Client: The target is a snake toxin/toxin-like domain-containing protein from Cyprinus carpio: MGTLSNLLFLLLTVHSVNALKCYVCGSATTNQECNKSEQDCQAPLDTCMTTVGTLGGFTAISKTCSNSKLCTSAAAIASVDNNGNGVQVIIK

The starting nanobody, numbered sequentially along its chain, is: QVQLQESGGGLVQAGGSLRLSCAASGSISSDYALGWYRQAPGKQRELVAVIYRGKTYYADSVKGRFTISRDNAKNTVYLQMDSLRPEDTAVYYCNARHLVDIRKQYWGQGTQVTVSS

Computed backbone of the complex, before any changes:
Amino acid sequence: MGTLSNLLFLLLTVHSVNALKCYVCGSATTNQECNKSEQDCQAPLDTCMTTVGTLGGFTAISKTCSNSKLCTSAAAIASVDNNGNGVQVIIK
Amino acid sequence: QVQLQESGGGLVQAGGSLRLSCAASGSISSDYALGWYRQAPGKQRELVAVIYRGKTYYADSVKGRFTISRDNAKNTVYLQMDSLRPEDTAVYYCNARHLVDIRKQYWGQGTQVTVSS
């Protein structure tokens, strides 16, 4: 019983070292520019969020560490008008 | 927080020119698109021109007649309007908009442009 308890403790400590990696950029015109920097997401952030904005043929992209609740809130205010202008949220 | 104030509207004869100005209360980062919209009575507001990171866009109805420009030192955006037509009559609004953060958008109060035949 002591040996099994020590093994469970070791397994729990090992599992805590793997964090989600996401690209992080505040605003870029292309994915290549946006994908230059990756970061380990701090708990409880477990989702990579991409936001794409379009206006008059211009496009901007933002990427960040996020979670399901923040992504749902961002998607709820996102909209695209009849001319294709607006913001879209992509969750990965 | 940014405040936008338009000026330069008025009454002008067809074929004439006007220059609209939009003064911003502070520096606006390159992440913002600066632009002009217009709304004629009974019509939906429409995009007229945008300047973003040194590049410009124009609606087809104004291309070749209107020019958007920016003076960063003065925190001011201009719309030069040449060869004006009666159908250009509208309230013109200045706008600053972050392309990816929809909550970061600012509107001016509008300036009336009236083009008589």

Consultant: Every structure and binding effect here comes from computation, not measurement.

Client: True or false: with Tyr52Trp, the nanobody no longer binds as well as the starting design, our baseline.

Consultant: False; it is predicted to bind better, and becomes the baseline. In the binder's CDR2, Tyr52 rests against target Phe58. Tryptophan keeps that contact and also reaches target Thr29 and Ala60, so its broader ring probably covers more surface. Next door, binder Arg53 gains hydrogen bonds to target Ser27.

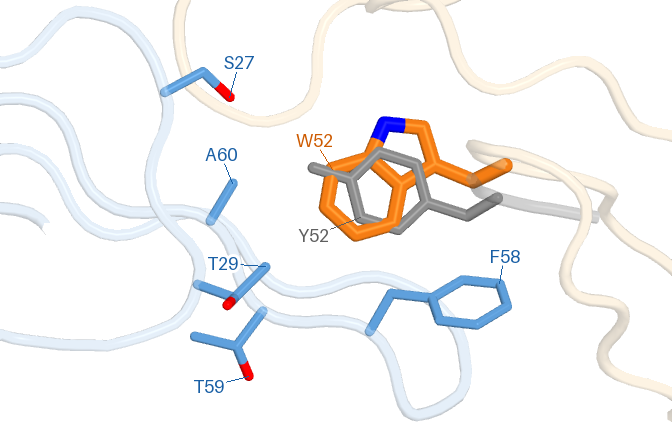
Tyr52Trp near target Thr29, Phe58 and Ala60, with the old side chain gray, the new one orange and target residues blue. Throughout, dashed lines are the polar contacts of just the one model drawn; the text follows the consensus of the predictions, so the two can differ.

Client: If we swap in Val50Glu+Arg103Leu, does the binder hold on any differently?

Consultant: Yes, it loses much of its predicted hold, with no reliable placement on the target. Val50 in CDR2 lies against target Leu55 and Phe58, and Arg103 in CDR3 against target Ile77. Burying a charged glutamate among greasy side chains is the likelier problem, though neither change is tested alone.

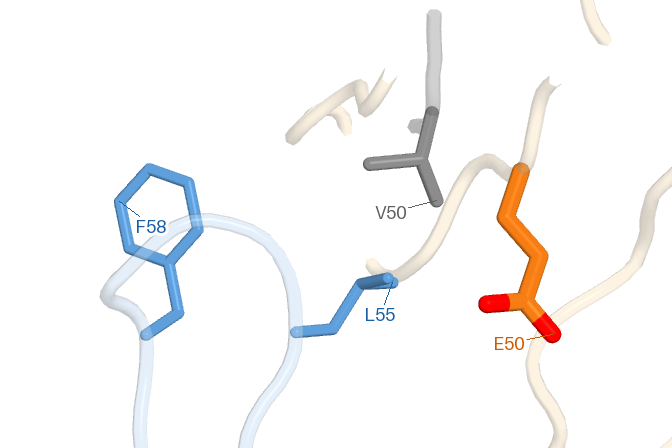
Val50Glu beside target Leu55 and Phe58.

Client: Does Arg97Met+Arg103Asn represent an improvement?

Consultant: No, a large predicted regression, leaving no trustworthy complex. These CDR3 arginines lean on target Leu55 and Ile77, respectively. Methionine gives up arginine's hydrogen-bonding tip, and asparagine its long reach; either loss could matter.

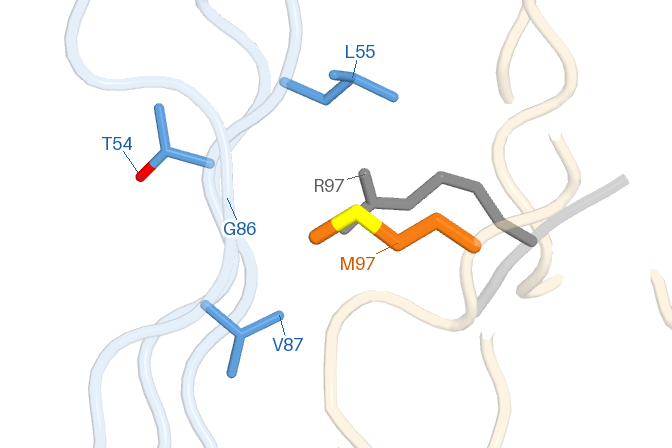
Arg97Met near target Thr54, Leu55 and Gly86.

Client: Assess whether Tyr57Ala+Leu99Phe is likely to gain or lose affinity.

Consultant: Likely to lose a great deal; the prediction finds no convincing fit. Binder Tyr57 covers target Gly56 and Phe58, while Leu99 in CDR3 nestles among target Leu55, Phe58 and Ala60. Alanine may leave too little contact, or the rigid phenylalanine ring may crowd a space that suits leucine.

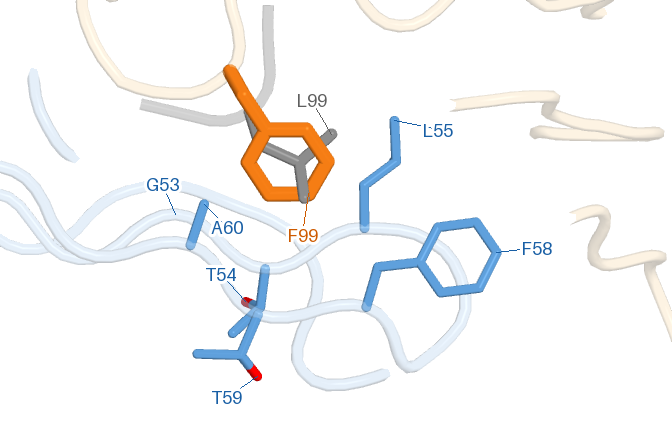
Leu99Phe among target Leu55, Phe58 and Ala60.

Client: Quick question: does Lys55Arg+His98Ser+Asp101Ser+Ile102Pro make it bind better?

Consultant: No, it is predicted to bind worse. On the binder, Arg55 keeps lysine's contact with target Phe58, Ser98 only grazes target Val87, and Ser101 stays clear. Pro102 adds target Ala78 to isoleucine's Ile77 and Val87. Binder Leu99 gains a backbone hydrogen bond with target Gly53 but leaves Phe58. Binder Val100 also loses target Thr51, and Arg53 its bond to the target's Ser27 backbone. Those losses may outweigh the gains.

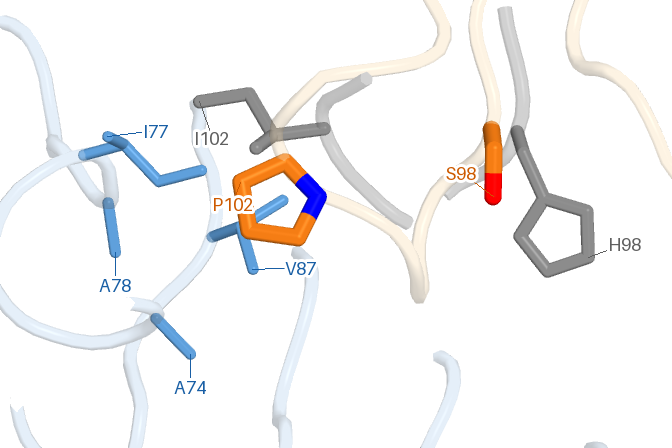
Ile102Pro and His98Ser near target Ile77, Ala78 and Val87.

Client: Does Arg53Leu+Lys55Leu+Arg97Glu+Leu99Phe confer improved recognition?

Consultant: No, predicted recognition worsens sharply, and the binding arrangement becomes uncertain. Leucine cannot make binder Arg53's hydrogen bonds to target Ser27. The other three changes disturb contacts around target Leu55 and Phe58, one of them reversing a charge. Blame cannot be assigned to just one.

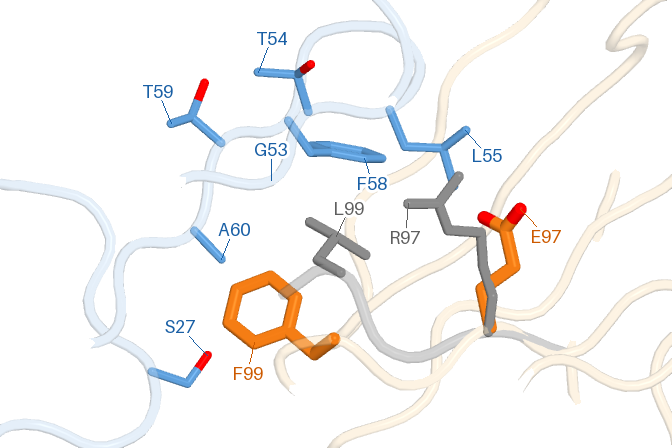
Leu99Phe and Arg97Glu overlaid on the baseline complex, near target Leu55, Phe58 and Ala60.

Client: True or false: with Tyr57Thr+Arg103Tyr, the binder no longer binds as well as the baseline.

Consultant: False; predicted binding improves, and both changes enter the baseline. Binder Thr57 keeps tyrosine's contacts with target Gly56 and Phe58 and adds a hydrogen bond to the Gly56 backbone. Binder Tyr103 takes over against target Ile77, a reasonable partner for a ring. Binder Arg97 also gains bonds to the backbones of target Thr54 and Gly86. The credit belongs to the pair.

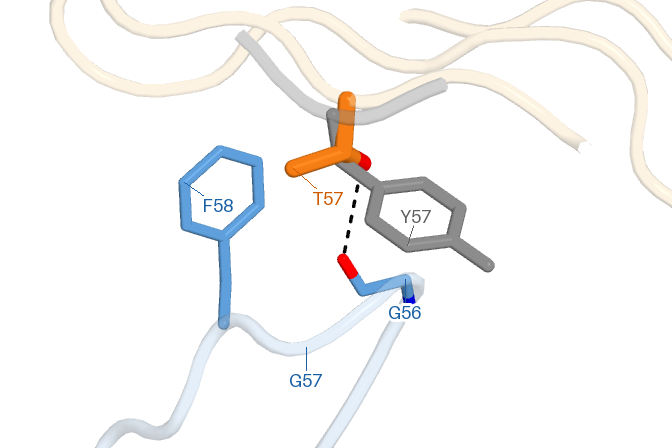
Tyr57Thr beside target Gly56, Gly57 and Phe58.

Client: If we swap in Thr57Asp, does it hold on any differently?

Consultant: Not really; the prediction is about the same, so threonine stays. Aspartate still touches target Phe58, but bonds to the backbone of target Gly57 in place of Gly56. Binder Ile102 also picks up target Ala78. Either small polar residue seems able to find a backbone partner here.

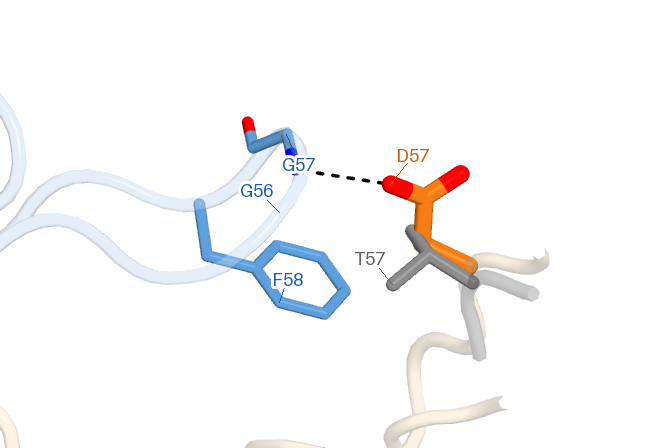
Thr57Asp beside target Gly56, Gly57 and Phe58.

Client: Does Thr56Trp+Val100Tyr represent an improvement?

Consultant: No, a predicted regression. Binder residue 56 merely brushes target Phe58 either way. Val100 in CDR3 sits on target strand residues Thr51, Ala60, Ile61 and Ser62. Tyrosine loses Ile61 while reaching target Ser27 and bonding to the Gly26 backbone. It may be too large to sit snugly, although the tryptophan could also be responsible.

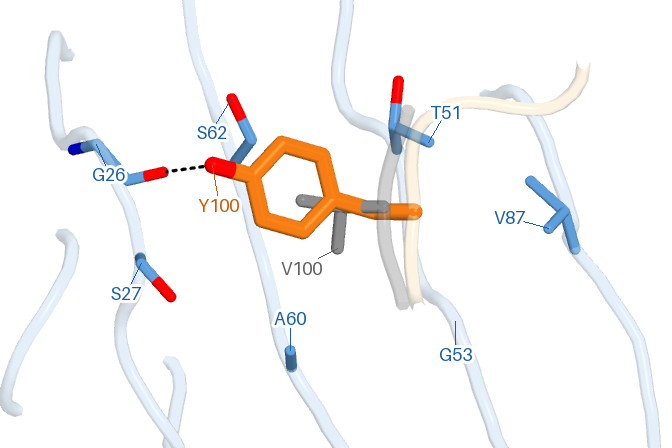
Val100Tyr near target Gly26, Ser27, Thr51, Ala60 and Ser62.

Client: Assess whether Asp31Ser+Val50Ile+Lys55Leu+Thr56Val is likely to gain or lose affinity.

Consultant: Likely to lose heavily, with no dependable model of the complex. Binder Asp31 and Thr56 hardly touch the target, whereas Val50 and Lys55 both meet its Phe58. Isoleucine's extra carbon might crowd that patch, or leucine might substitute poorly for the long, flexible lysine.

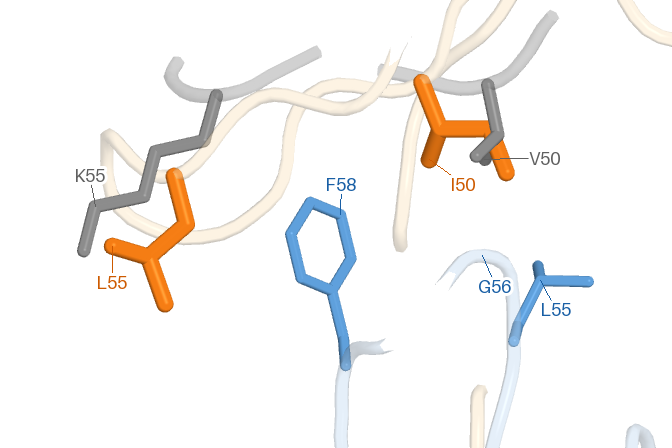
Val50Ile and Lys55Leu near target Leu55 and Phe58.

Client: Quick question: does Val100Thr make it bind better?

Consultant: No, predicted binding stays about the same, and we keep valine. Threonine has nearly the same shape, retains target Thr51, Ala60, Ile61 and Ser62, and adds a hydrogen bond to Ser62. That bond may only repay the cost of taking a hydroxyl out of water.

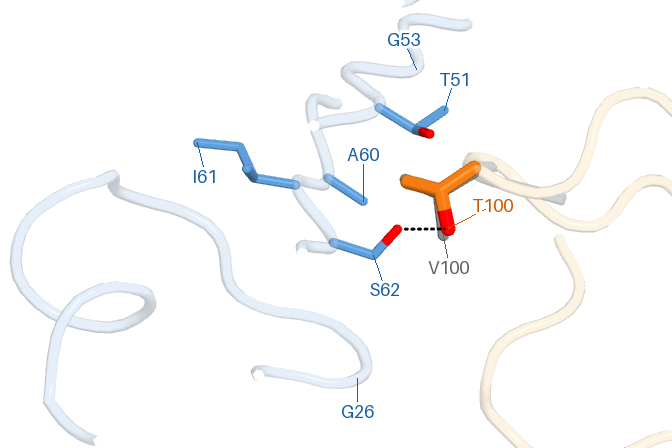
Val100Thr against target Thr51, Ala60, Ile61 and Ser62.

Client: Does Lys55Arg+Leu99Gln confer improved recognition?

Consultant: No, predicted recognition is far worse, with no clear docking position. Binder Lys55 touches target Phe58, as arginine did in an earlier trial. That casts suspicion on glutamine, which puts a polar amide where binder Leu99 fits among target Leu55, Phe58, Thr59 and Ala60.

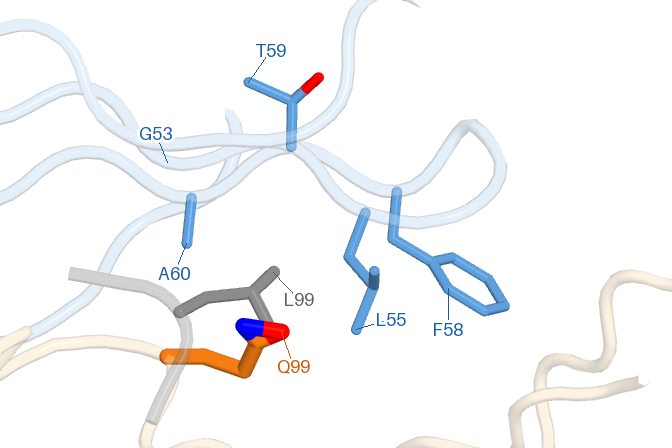
Leu99Gln overlaid on the baseline complex, among target Leu55, Phe58, Thr59 and Ala60.

Client: True or false: with Arg53Val, the binder no longer binds as well as the baseline.

Consultant: True, it is predicted to bind less well. Valine is short and nonpolar, so the hydrogen bond to target Ser27 disappears and no lasting contact replaces it. Binder Trp52 also loses target Thr29, suggesting that the arginine helps seat its neighbor.

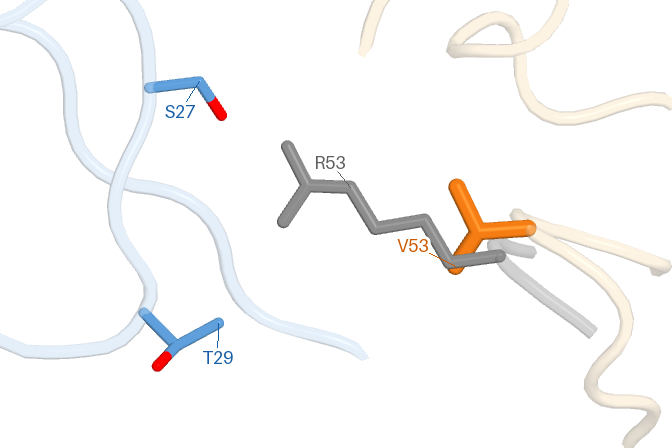
Arg53Val near target Ser27 and Thr29.

Client: If we swap in Asp31Arg+Lys55Ile+Thr56Ile+Ile102Glu, does it hold on any differently?

Consultant: Yes, its predicted hold is far weaker, and its placement is unresolved. Binder Ile102 lies against target Ala74, Ile77 and Val87, a nonpolar patch offering little to a glutamate. That is one plausible cause, but the binder also loses Lys55 beside target Phe58 and changes two peripheral residues.

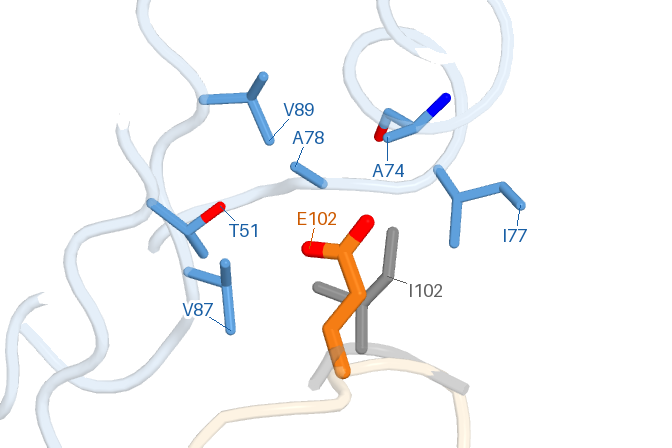
Ile102Glu overlaid on the baseline complex, near target Ala74, Ile77 and Val87.

Client: Does Trp52Val represent an improvement?

Consultant: No, a large predicted regression; this change alone leaves no credible bound structure. Tryptophan spans target Thr29, Phe58 and Ala60, which valine is probably too small to do. Being hydrophobic is apparently not enough here: the predictions rank tryptophan above tyrosine, and valine well behind.

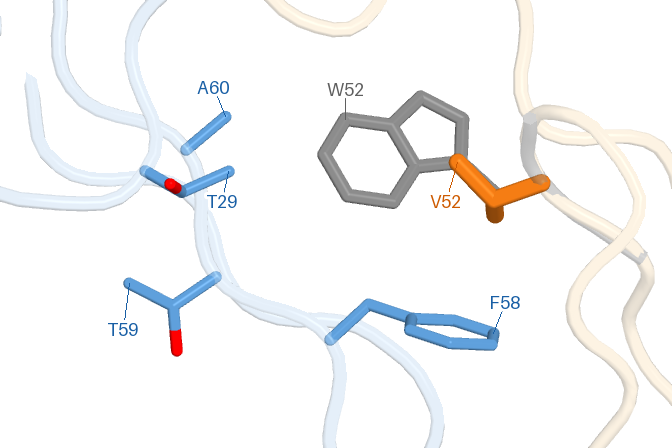
Trp52Val overlaid on the baseline complex, near target Thr29, Phe58 and Ala60.

Client: Assess whether Ala33Ile+Lys55Tyr+Thr56Ser+Val100Ser is likely to gain or lose affinity.

Consultant: Likely to lose a lot, and no binding mode is predicted with confidence. Binder Ala33 and Thr56 only skim target Leu55 and Phe58, respectively. Isoleucine at 33 and tyrosine at 55 add bulk near that pair, while serine at 100 lacks the branching shared by valine and threonine. Crowding or lost packing could each explain it.

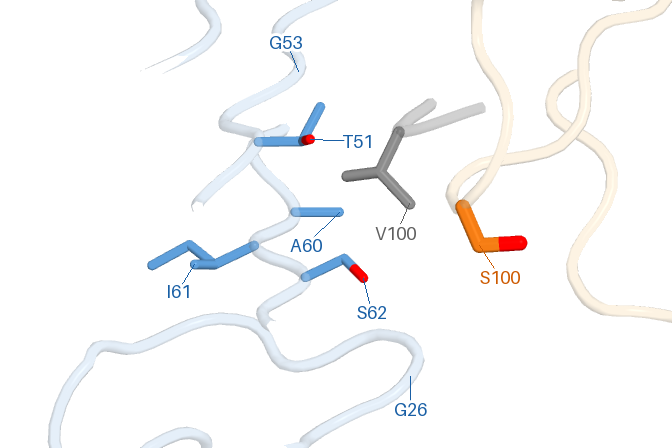
Val100Ser overlaid on the baseline complex, near target Thr51, Ala60, Ile61 and Ser62.

Client: Quick question: does Tyr32Asn+Lys55Arg+Ile102Pro+Lys104Phe make it bind better?

Consultant: Yes, predicted binding goes up, and all four join the baseline. Binder positions 32 and 104 make no lasting target contact before or after, and Arg55 stays on target Phe58. Pro102 keeps target Ala74, Ile77 and Val87 and adds Ala78. Binder Tyr103 now touches target Ala74 and bonds to its backbone, though Arg97 loses its bond to target Thr54. Proline may stiffen CDR3 against the target's helix, but it and Arg55 also appeared in a losing trial, so context matters.

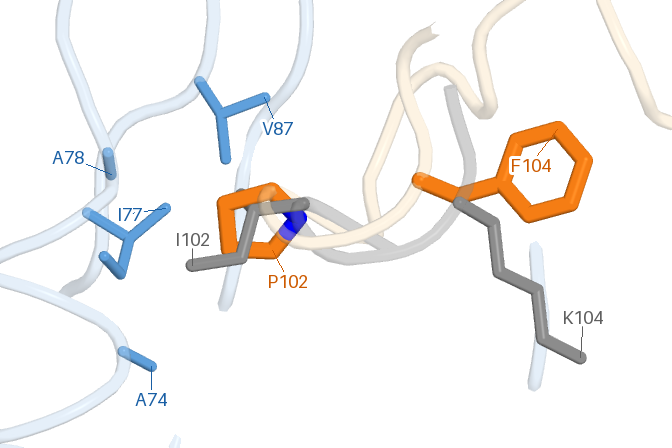
Ile102Pro and Lys104Phe, with target Ala74, Ile77, Ala78 and Val87.

Client: Does Asp31Ile+Arg97Leu+Val100Leu+Tyr103Ile confer improved recognition?

Consultant: No, predicted recognition worsens greatly, and the binder shifts. Its Leu97 cannot make arginine's bond to target Gly86, and Ile103 loses tyrosine's hold on the target's helix. Binder Leu100 trades target Thr51, Ala60 and Ile61 for Gly26, while Ile31 makes no lasting contact. Binder Leu99 leaves target Leu55 and Phe58 for Thr51, and Asn32 replaces Arg53 at target Ser27. The new contacts apparently cannot make up for the lost anchors.

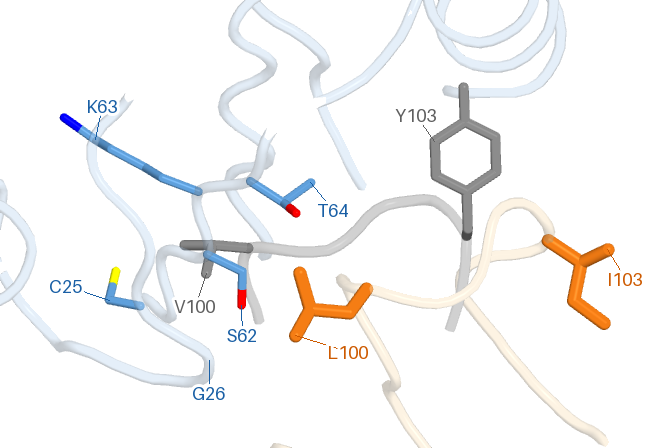
Val100Leu and Tyr103Ile, with the baseline binder overlaid on the variant's position near target Gly26, Ser62 and Thr64.

Client: True or false: with Asp101Ser, the binder no longer binds as well as the baseline.

Consultant: True, predicted binding falls, so aspartate stays. It has no persistent target contact, and serine only grazes target Val87, so contacts do not explain the drop. Aspartate might help shape CDR3. This change was also part of the earlier losing trial with proline.

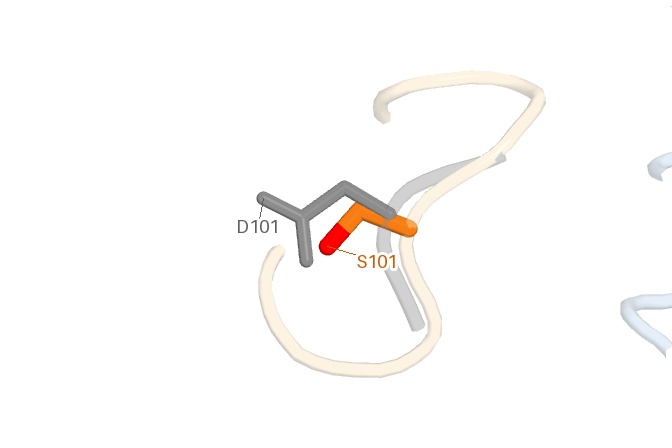
Asp101Ser, with no target residue close enough to be drawn.

Client: Which design is best overall?

Consultant: The one carrying Tyr32Asn+Tyr52Trp+Lys55Arg+Tyr57Thr+Ile102Pro+Arg103Tyr+Lys104Phe. It is predicted to bind far better than the start, with moderate confidence in its interface. Its sequence is: QVQLQESGGGLVQAGGSLRLSCAASGSISSDNALGWYRQAPGKQRELVAVIWRGRTTYADSVKGRFTISRDNAKNTVYLQMDSLRPEDTAVYYCNARHLVDPYFQYWGQGTQVTVSS

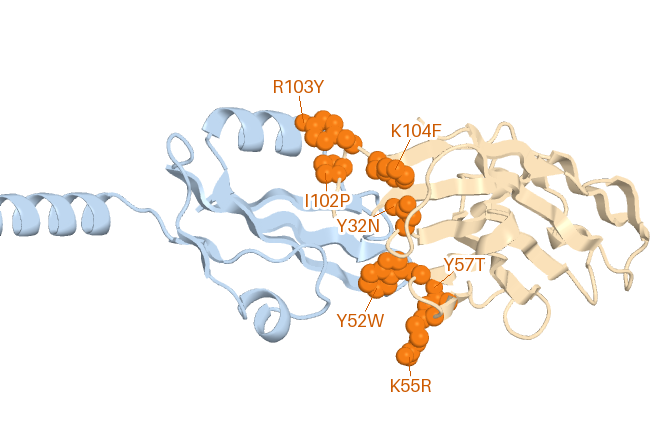
The whole final complex, with the target pale blue, the binder pale orange and side chains that differ from the start as orange spheres.

Client: What does this target want from a binder?

Consultant: The predictions favor close nonpolar packing around its Leu55 and Phe58, supplied by the binder's framework Leu47, Val50, Leu99 and, above all, a large aromatic at 52. Around that core, they favor binder Arg53 bonding to target Ser27, a long basic residue at 55, a small polar one at 57, and Arg97 reaching the target's backbone. Binder position 100 suits valine or threonine against the target's strands, while Pro102 and Tyr103 cover the helix around target Ile77.

Avoid shrinking binder Trp52 or stripping away Arg53's hydrogen bonding, and keep Asp101 despite its lack of contact; single changes support all three. On weaker evidence from combined changes, the predictions also disfavor charge at binder positions 50 and 102, polarity or an aromatic ring at 99, extra bulk at 100, and replacing Arg97.